Interviewer: What surface does this binder cover?

Designer: A patch on large ribosomal subunit protein uL18 from Picrophilus torridus, where a helix bearing tyrosines, arginines and aliphatic side chains lies beside several strands and the end of another helix. The minibinder has 92 residues and rests the first two of its three helices there.

Interviewer: The target sequence is: MKTPPVLKRRREGVTDYRKRYRLVISRETRAVIRQTRKGLIIQLVDYVPEGDHVLVTVTNKTLKKALNIDGNNIQMYYLAGYMAAKKGISLGISGAVVDTGRAIFRKGGRIAAAIKGLIDGGLEINADEDIFPDESRLNGEHLKQRLDINEIKSKIGE

The starting binder is: HRMTPEEQKEFLDLMREIVGFMRKFLSKYKESDDPQEKKLFAYLVRRHARIFGEFVERYQEQLSPEGKRELQRLINEAKRLVAEVEREVAKQ

The two are predicted to dock like this:
């Protein structure tokens, strides 16, 4: 049996440079979520003095082309958020502020699912945890043609 | 104050990662034939360079002499990458 180290390092007072990096990143980046007649649009956009820069765009077409999935439900919004976050991480974007514009926000609704997807995909986003759909809704247990979101998330993480 | 050895390692690892993003996006800029992709990649080089510079300014004095030498190598590389992307952009 190995004896534990004599001194246990405390995180208190030790600077977390990766957390500071993520905070700096999130200052300028917005996660824009829009519901349109043609479907869902999620974008990661930097708003900087020299002009707006769209870094990532995920739409229903993006999901259909990459994953052969379609729909306008909780699962599609969640997966769109998840994919947008993974794409953002690959570009060095580690955080964002959500911008839903004038969309009507409902706890447990499609917009909340997209935000949960963004968070689960790895973006630092400040949101109350009580707004998200419960696990049964994210797993599509209320849907006639539900998706296996864990399988699809694995494909996105490739 | 001074960084602990553990803090210094984590800081320098982060700084290397930022420069790594700059190299990646400069390469992608040169490989792309799409003007919109080129615009994005040039922006990403510049964005990461700005963040790199903010961290240098804020933390460099907390490094050991050996850490400062390593950081200076990274600074030199970051400057070369920015100069190269700006030369490439000027050709457009």
């Amino acid at each position: 049996m190995k004896t534990p180290p004599v001194l246990k390092r405390r995180r208190e007072g030790v600077t977390d440079y990766r957390k500071r990096y993520r905070l700096v990143i999130s200052r300028e980046t917005r996660a824009v979520i829009r519901q349109t007649r043609k479907g869902l649009i999620i974008q990661l956009v930097d708003y900087v003095p020299e002009g707006d820069h769209v870094l990532v765009t995920v739409t229903n077409k993006t999901l259909k082309k990459a994953l052969n999935i379609d729909g306008n439900n909780i699962q599609m919004y969640y997966l769109a958020g998840y994919m947008a976050a993974k794409k953002g991480i690959s570009l060095g974007i580690s955080g964002a502020v959500v911008d839903t514009g004038r969309a009507i926000f409902r706890k447990g609704g499609r917009i909340a699912a997209a935000i949960k997807g963004l968070i689960d995909g790895g973006l630092e986003i400040n949101a109350d945890e009580d707004i998200f759909p419960d696990e049964s809704r994210l797993n599509g247990e209320h849907l006639k043609q539900r998706l296996d979101i864990n399988e699809i998330k694995s494909k996105i993480g490739e | 104050h001074r960084m602990t050895p553990e803090e210094q390692k984590e800081f320098l690892d982060l700084m290397r990662e930022i420069v790594g993003f700059m190299r990646k996006f400069l390469s992608k800029y040169k490989e792309s034939d799409d003007p919109q992709e080129k615009k994005l990649f040039a922006y990403l080089v510049r964005r990461h360079a700005r963040i790199f510079g903010e961290f240098v300014e804020r933390y460099q004095e907390q490094l050991s002499p050996e850490g400062k030498r390593e950081l200076q190598r990274l600074i030199n590389e970051a400057k070369r990458l920015v100069a190269e992307v700006e030369r490439e952009v000027a050709k457009q």

What kind of evidence do we have?

Designer: All structures and outcomes here are computed, with no experimental measurement behind them. Each variant edits the binder and is compared with the working design, the best so far.

Interviewer: Do D13E, H48I and E54Q improve binding?

Designer: No, they are predicted to be roughly neutral, so the start remains the working design. Binder position 13, on the first helix, still grazes target R18. On the second, I48 only brushes the target, as histidine does, and Q54 gives up a salt bridge to target R27.

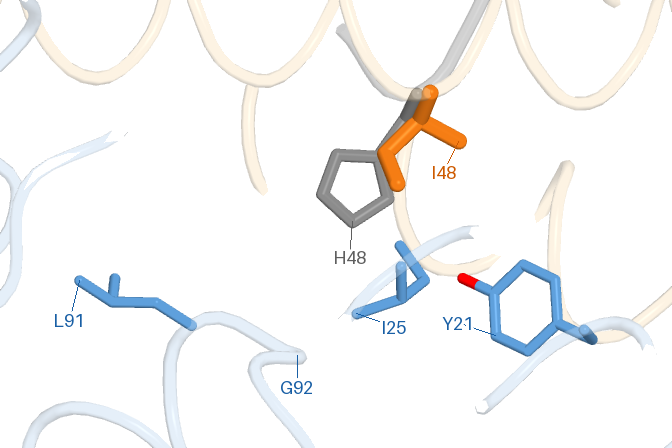
H48I near target Y21, I25, L91 and G92, with the old side chain gray, the new one orange and target residues blue. The close-ups each come from a single predicted structure, whose polar contacts are dashed; the text goes by what most predictions agree on, which may be fewer bonds.

Interviewer: Do E6Q and Y59Q make the association less stable?

Designer: No, predicted stability is about the same, and neither is kept. Binder position 6, on the first helix, has no lasting contact either way. On the second, Q59 still lies against target Y17 and hydrogen bonds to it instead of target R20, perhaps an even trade.

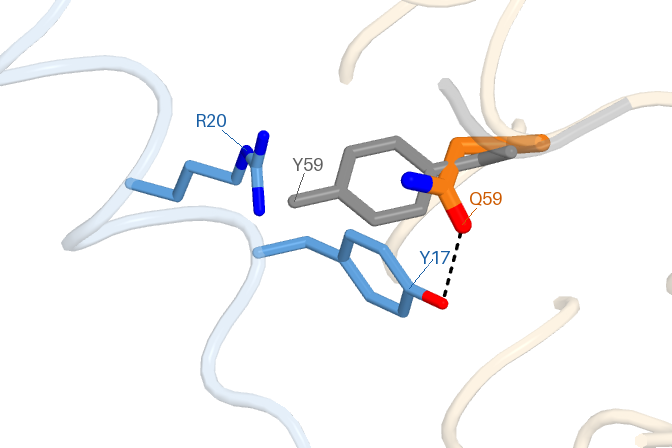
Y59Q beside target Y17 and R20.

Interviewer: How would E6K, H48M and R58E change engagement?

Designer: They strengthen predicted engagement, and all three enter the working design. Binder M48 settles against target Y21 and I25, where histidine only skims the surface. E58 replaces a positive charge near target R27 with a salt bridge to target R20, while K6 has no steady partner. Better packing and charge matching are both plausible, but neither is isolated.

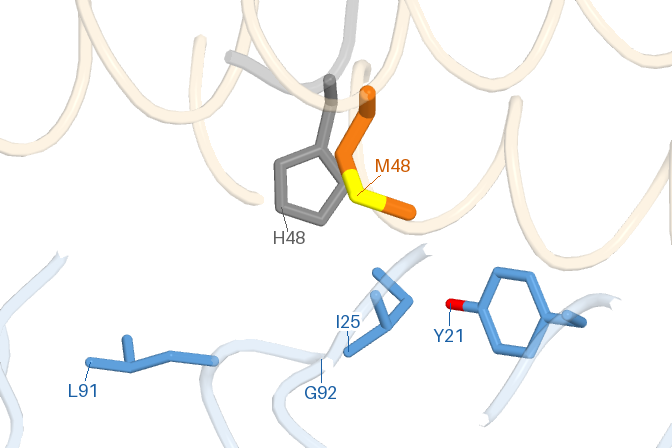
H48M among target Y21, I25, L91 and G92.

Interviewer: Would a variant with L40W and L44A lose grip?

Designer: Yes, its predicted grip loosens greatly, and it is dropped. These second-helix leucines rest on target L55 and L91 respectively. The variant cannot be placed reliably, so crowding by tryptophan and a gap left by alanine are only guesses.

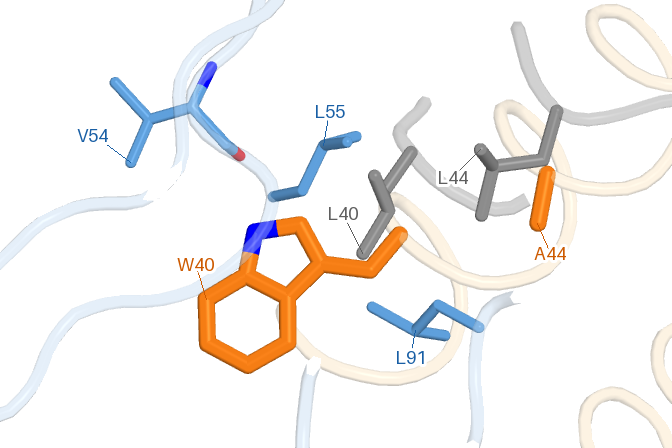
L40W and L44A with target V54, L55 and L91.

Interviewer: Do M48H and E54M improve binding?

Designer: No, predicted binding is worse, so neither stays. Binder H48 meets target G92 instead of Y21 and I25, and M54 exchanges the salt bridge with target R27 for contact with target K2. Methionine may be a poor fit beside that arginine.

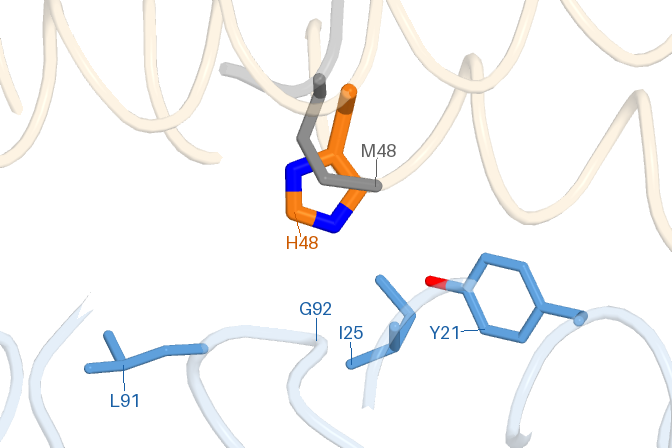
M48H with target Y21, I25, L91 and G92.

Interviewer: Do M48N and E57K destabilize the association?

Designer: No, modelled stability is about the same, and the working design stands. Binder N48 only grazes target Y21, and position 57 has no regular partner before or after. The methionine's packing appears dispensable.

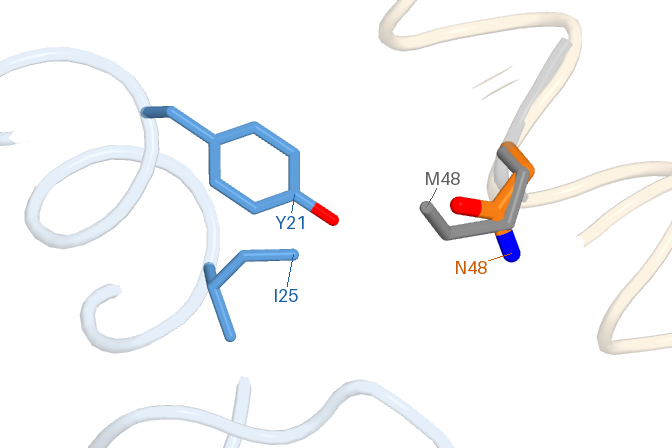
M48N beside target Y21 and I25.

Interviewer: How would M48H, E58K and Q60R change engagement?

Designer: They leave predicted engagement essentially unchanged and are not adopted. Binder H48 makes only glancing contacts, K58 loses the bridge to target R20, and position 60 remains uninvolved. The contacts don't explain why those losses cost so little.

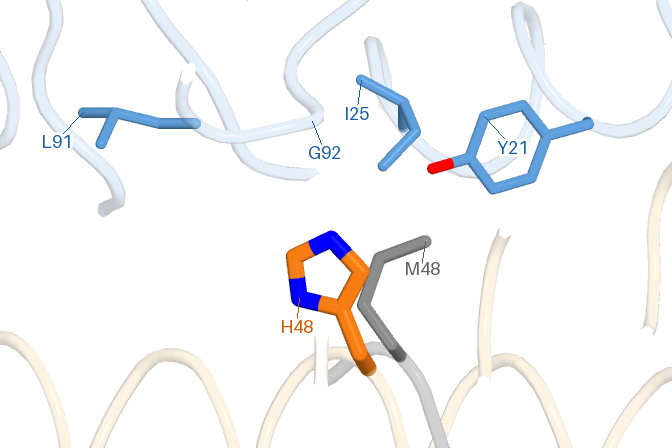
M48H near target Y21, I25, L91 and G92.

Interviewer: Would L40V with Y59E loosen the grip?

Designer: No, the expected grip stays about the same, and neither is retained. The shorter binder V40 scarcely reaches target L55, while E59 stays against target Y17, hydrogen bonds to it and pairs with target R20. Gain and loss may cancel.

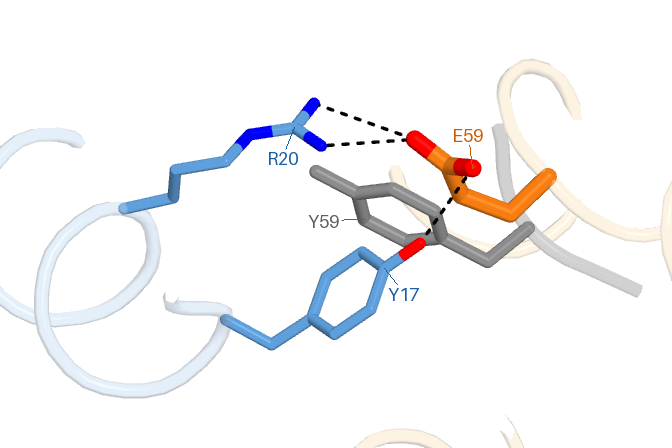
Y59E beside target Y17 and R20.

Interviewer: Do G20N, M48H and A83K improve binding?

Designer: No, the prediction is roughly neutral, so nothing carries forward. Binder positions 20 and 83, on the first and third helices, make no lasting contact. H48 again trades packing for light touches around target Y21 and I25.

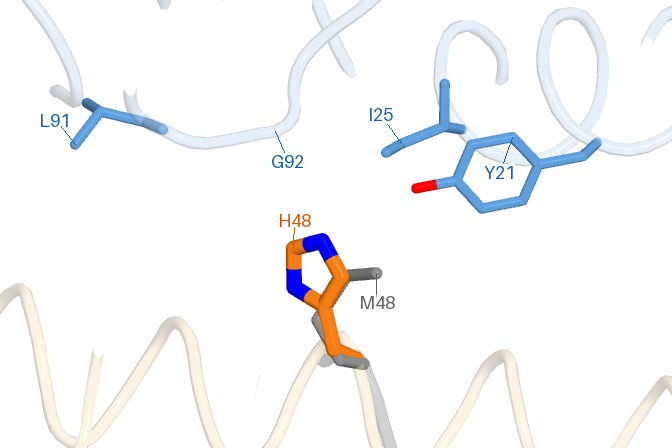
M48H alongside target Y21, I25, L91 and G92.

Interviewer: Do M48D, E61S and Q72E make the association less stable?

Designer: Yes, it is predicted to be less stable, and they are discarded. Binder positions 61 and 72 have no steady partners, while D48 only skims target Y21 and I25. Since similarly sized asparagine is tolerated, the likely problem is a negative charge beside that largely nonpolar patch.

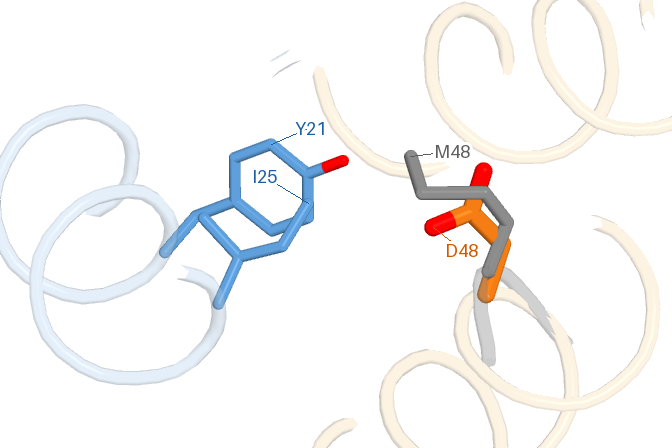
M48D beside target Y21 and I25.

Interviewer: How would E17Y and Y43L change engagement?

Designer: They probably weaken predicted engagement and are left out. The binder's new first-helix tyrosine lies against target R18 and Y21 but gives up the salt bridge to R18. On the second helix, L43 still meets target H53 and L55 but lacks the hydroxyl that bonds to target D46. Either polar loss could matter.

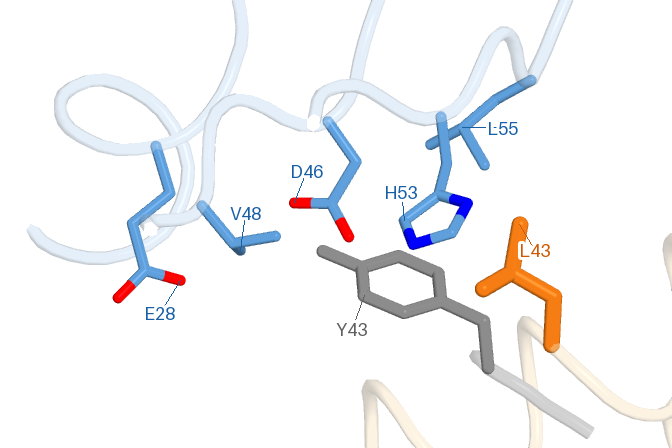
Y43L near target D46, V48, H53 and L55.

Interviewer: Would a variant with H1D and E54F lose grip?

Designer: Yes, its modelled grip loosens, so it is set aside. Binder D1, at the previously free tip, gains a salt bridge to target R11. F54 rests on target R20 and V24 but loses the bridge to R27. Glutamine also loses that bridge in a neutral variant, so polarity at 54 may matter more than the bridge itself.

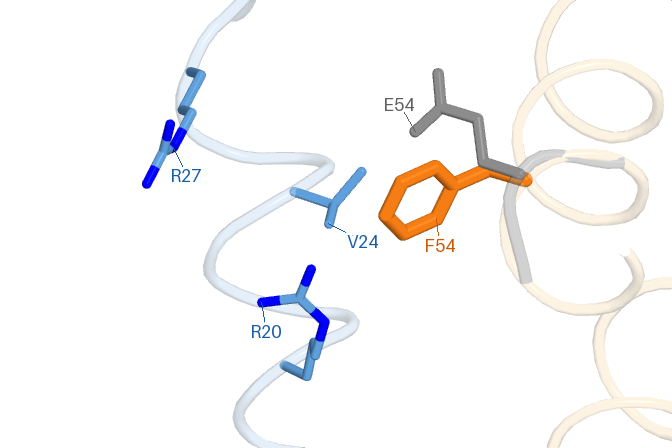
E54F among target R20, V24 and R27.

Interviewer: Do R47K and E61D improve binding?

Designer: Yes, predicted binding improves greatly, and both join the working design. On the second helix, binder K47 keeps arginine's salt bridge to target D46 and hydrogen bond to the target I25 backbone. It loses a bond to target T29 but now nestles against I25. Position 61 stays out of steady contact, so I suspect the slimmer lysine fits better.

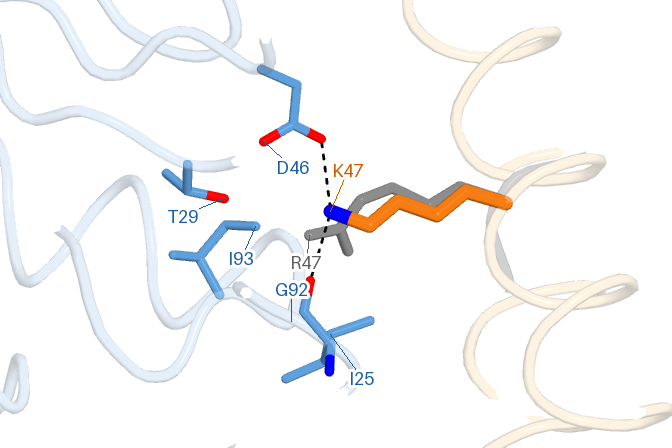
R47K with target I25, T29 and D46.

Interviewer: Do R2M and R69K destabilize the association?

Designer: No, computed stability is about the same, and neither is taken up. Binder position 2 sits in the opening loop and 69 on the third helix, and neither holds the target before or after.

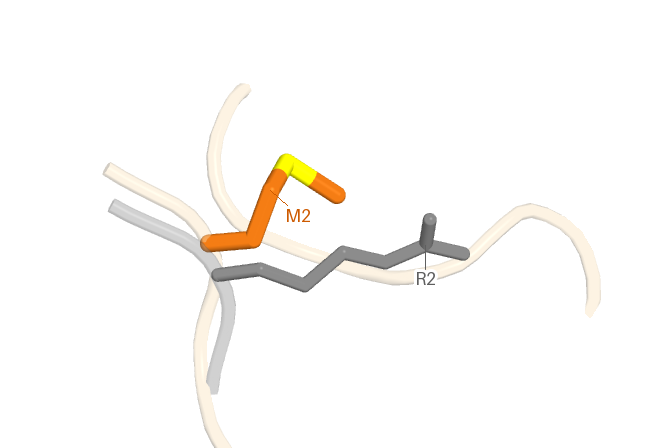
R2M, with no target residue near enough to draw.

Interviewer: How would K47R and A83E change engagement?

Designer: They weaken predicted engagement, so the working design is unchanged. Binder position 83 still has no partner, which again suggests a preference for lysine at 47. Yet R47 retains all of lysine's contacts and adds a bond to target T29, so the contacts don't explain the drop.

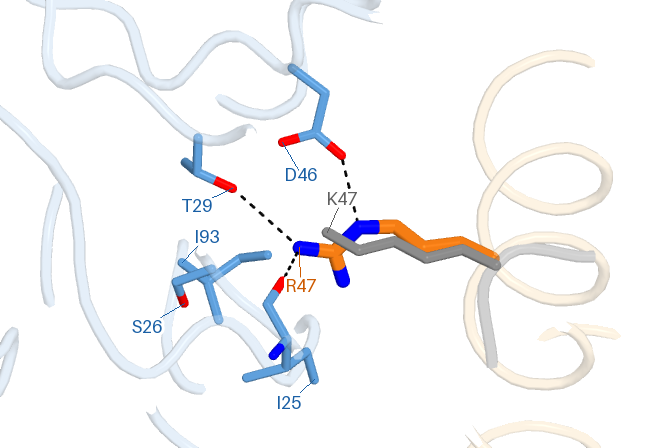
K47R with target I25, T29 and D46.

Interviewer: Would R2M with M48Q loosen the grip?

Designer: No, the predicted grip tightens slightly, and both enter the working design. Binder Q48 replaces packing against target Y21 and I25 with a hydrogen bond to Y21. M2 finds no steady partner, so glutamine's uncharged amide, with more reach than asparagine's, is the likelier contributor.

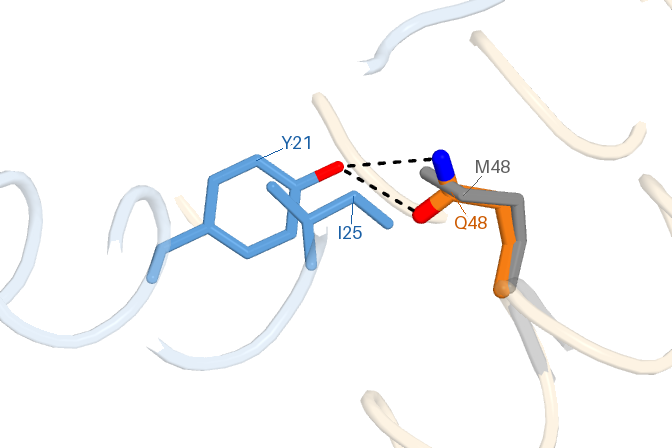
M48Q beside target Y21 and I25.

Interviewer: Do F11V and L44M improve binding?

Designer: No, they worsen predicted binding and are dropped. Binder V11, on the first helix, still meets target Y17, and M44 still meets target L91. Unchanged partners reveal little, though valine offers less surface than a ring and methionine is more flexible than leucine.

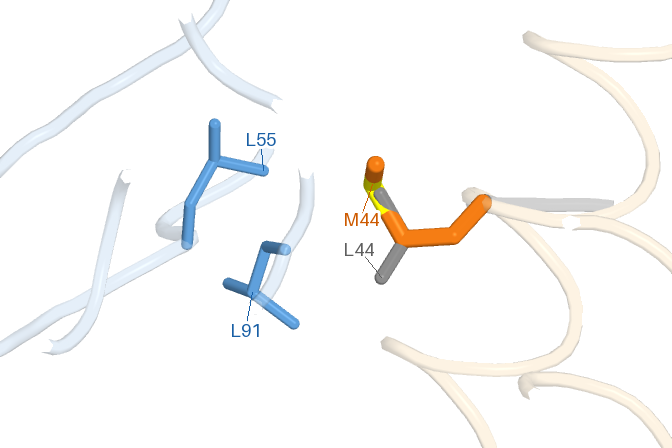
L44M near target L55 and L91.

Interviewer: Do F11L and K47F make the association less stable?

Designer: Yes, it is predicted to be far less stable, and neither is kept. Binder L11 remains against target Y17. F47 touches target I25 but can neither bond to its backbone nor pair with target D46. Leaving those polar groups without lysine is plausibly the main cost, though losing the ring at 11 may contribute.

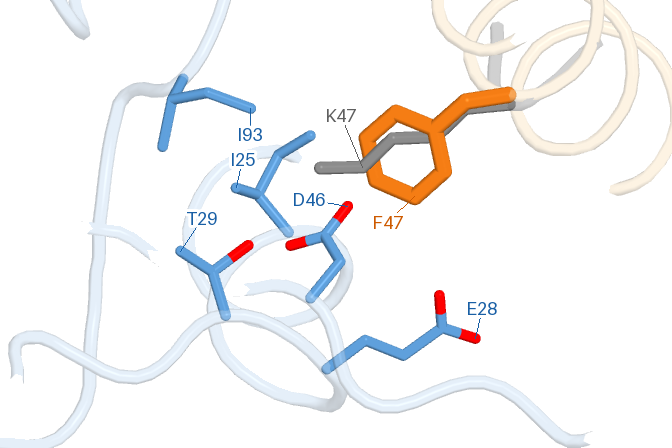
K47F with target I25, T29 and D46.

Interviewer: How would L14W and E17N change engagement?

Designer: They weaken predicted engagement greatly and are rejected. On the binder's first helix, W14 lies against target R18 and Y21 instead of Y17 and Y21, while N17 loses the salt bridge to R18. Added bulk, lost charge or both could be responsible.

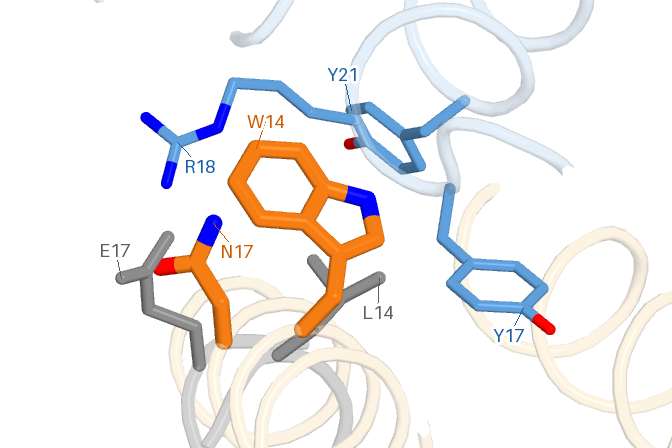
L14W and E17N beside target Y17, R18 and Y21.

Interviewer: Which design comes out best overall?

Designer: The one carrying R2M, E6K, R47K, H48Q, R58E and E61D relative to the start. Its predicted binding is far better, and its interface is modelled with confidence.

Its sequence is: HMMTPKEQKEFLDLMREIVGFMRKFLSKYKESDDPQEKKLFAYLVRKQARIFGEFVEEYQDQLSPEGKRELQRLINEAKRLVAEVEREVAKQ

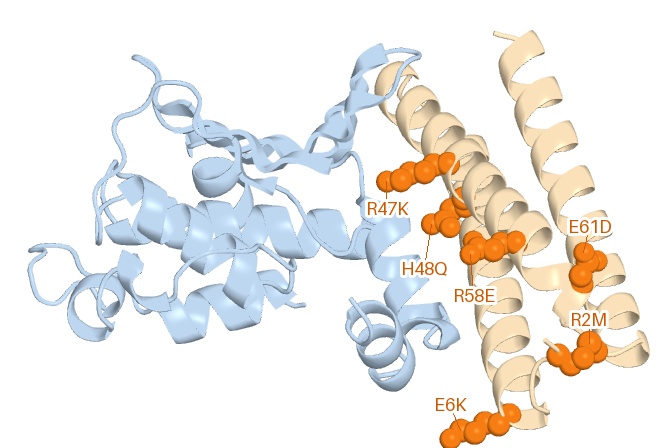
The final complex, with the target pale blue, the binder pale orange and side chains that differ from the start as orange spheres.

Interviewer: What does this target want from a binder?

Designer: The predictions favor a hydrophobic face with well-placed polar partners. Binder F11, L14, I18, I51, F55 and Y59 cover the target helix from Y17 to I25, while binder F25, L40 and L44 cover target L55 and L91. Some of these are never edited, so their roles rest on modelled contacts alone.

The clearest preference is for lysine at binder 47, reaching target D46 and the I25 backbone. The predictions also favor keeping binder Y43 bonded to target D46, E17 facing target R18, and a polar residue at 54 near target R27. Binder E58 complements target R20 but seems optional, and position 48 accepts several uncharged side chains, perhaps slightly preferring glutamine.

They disfavor aspartate at binder 48, hydrophobic residues at 54, phenylalanine at 47, tryptophan at 14 or 40, and replacing F11 or L44. Each of those warnings comes from edits made in combination, so the blame remains an inference.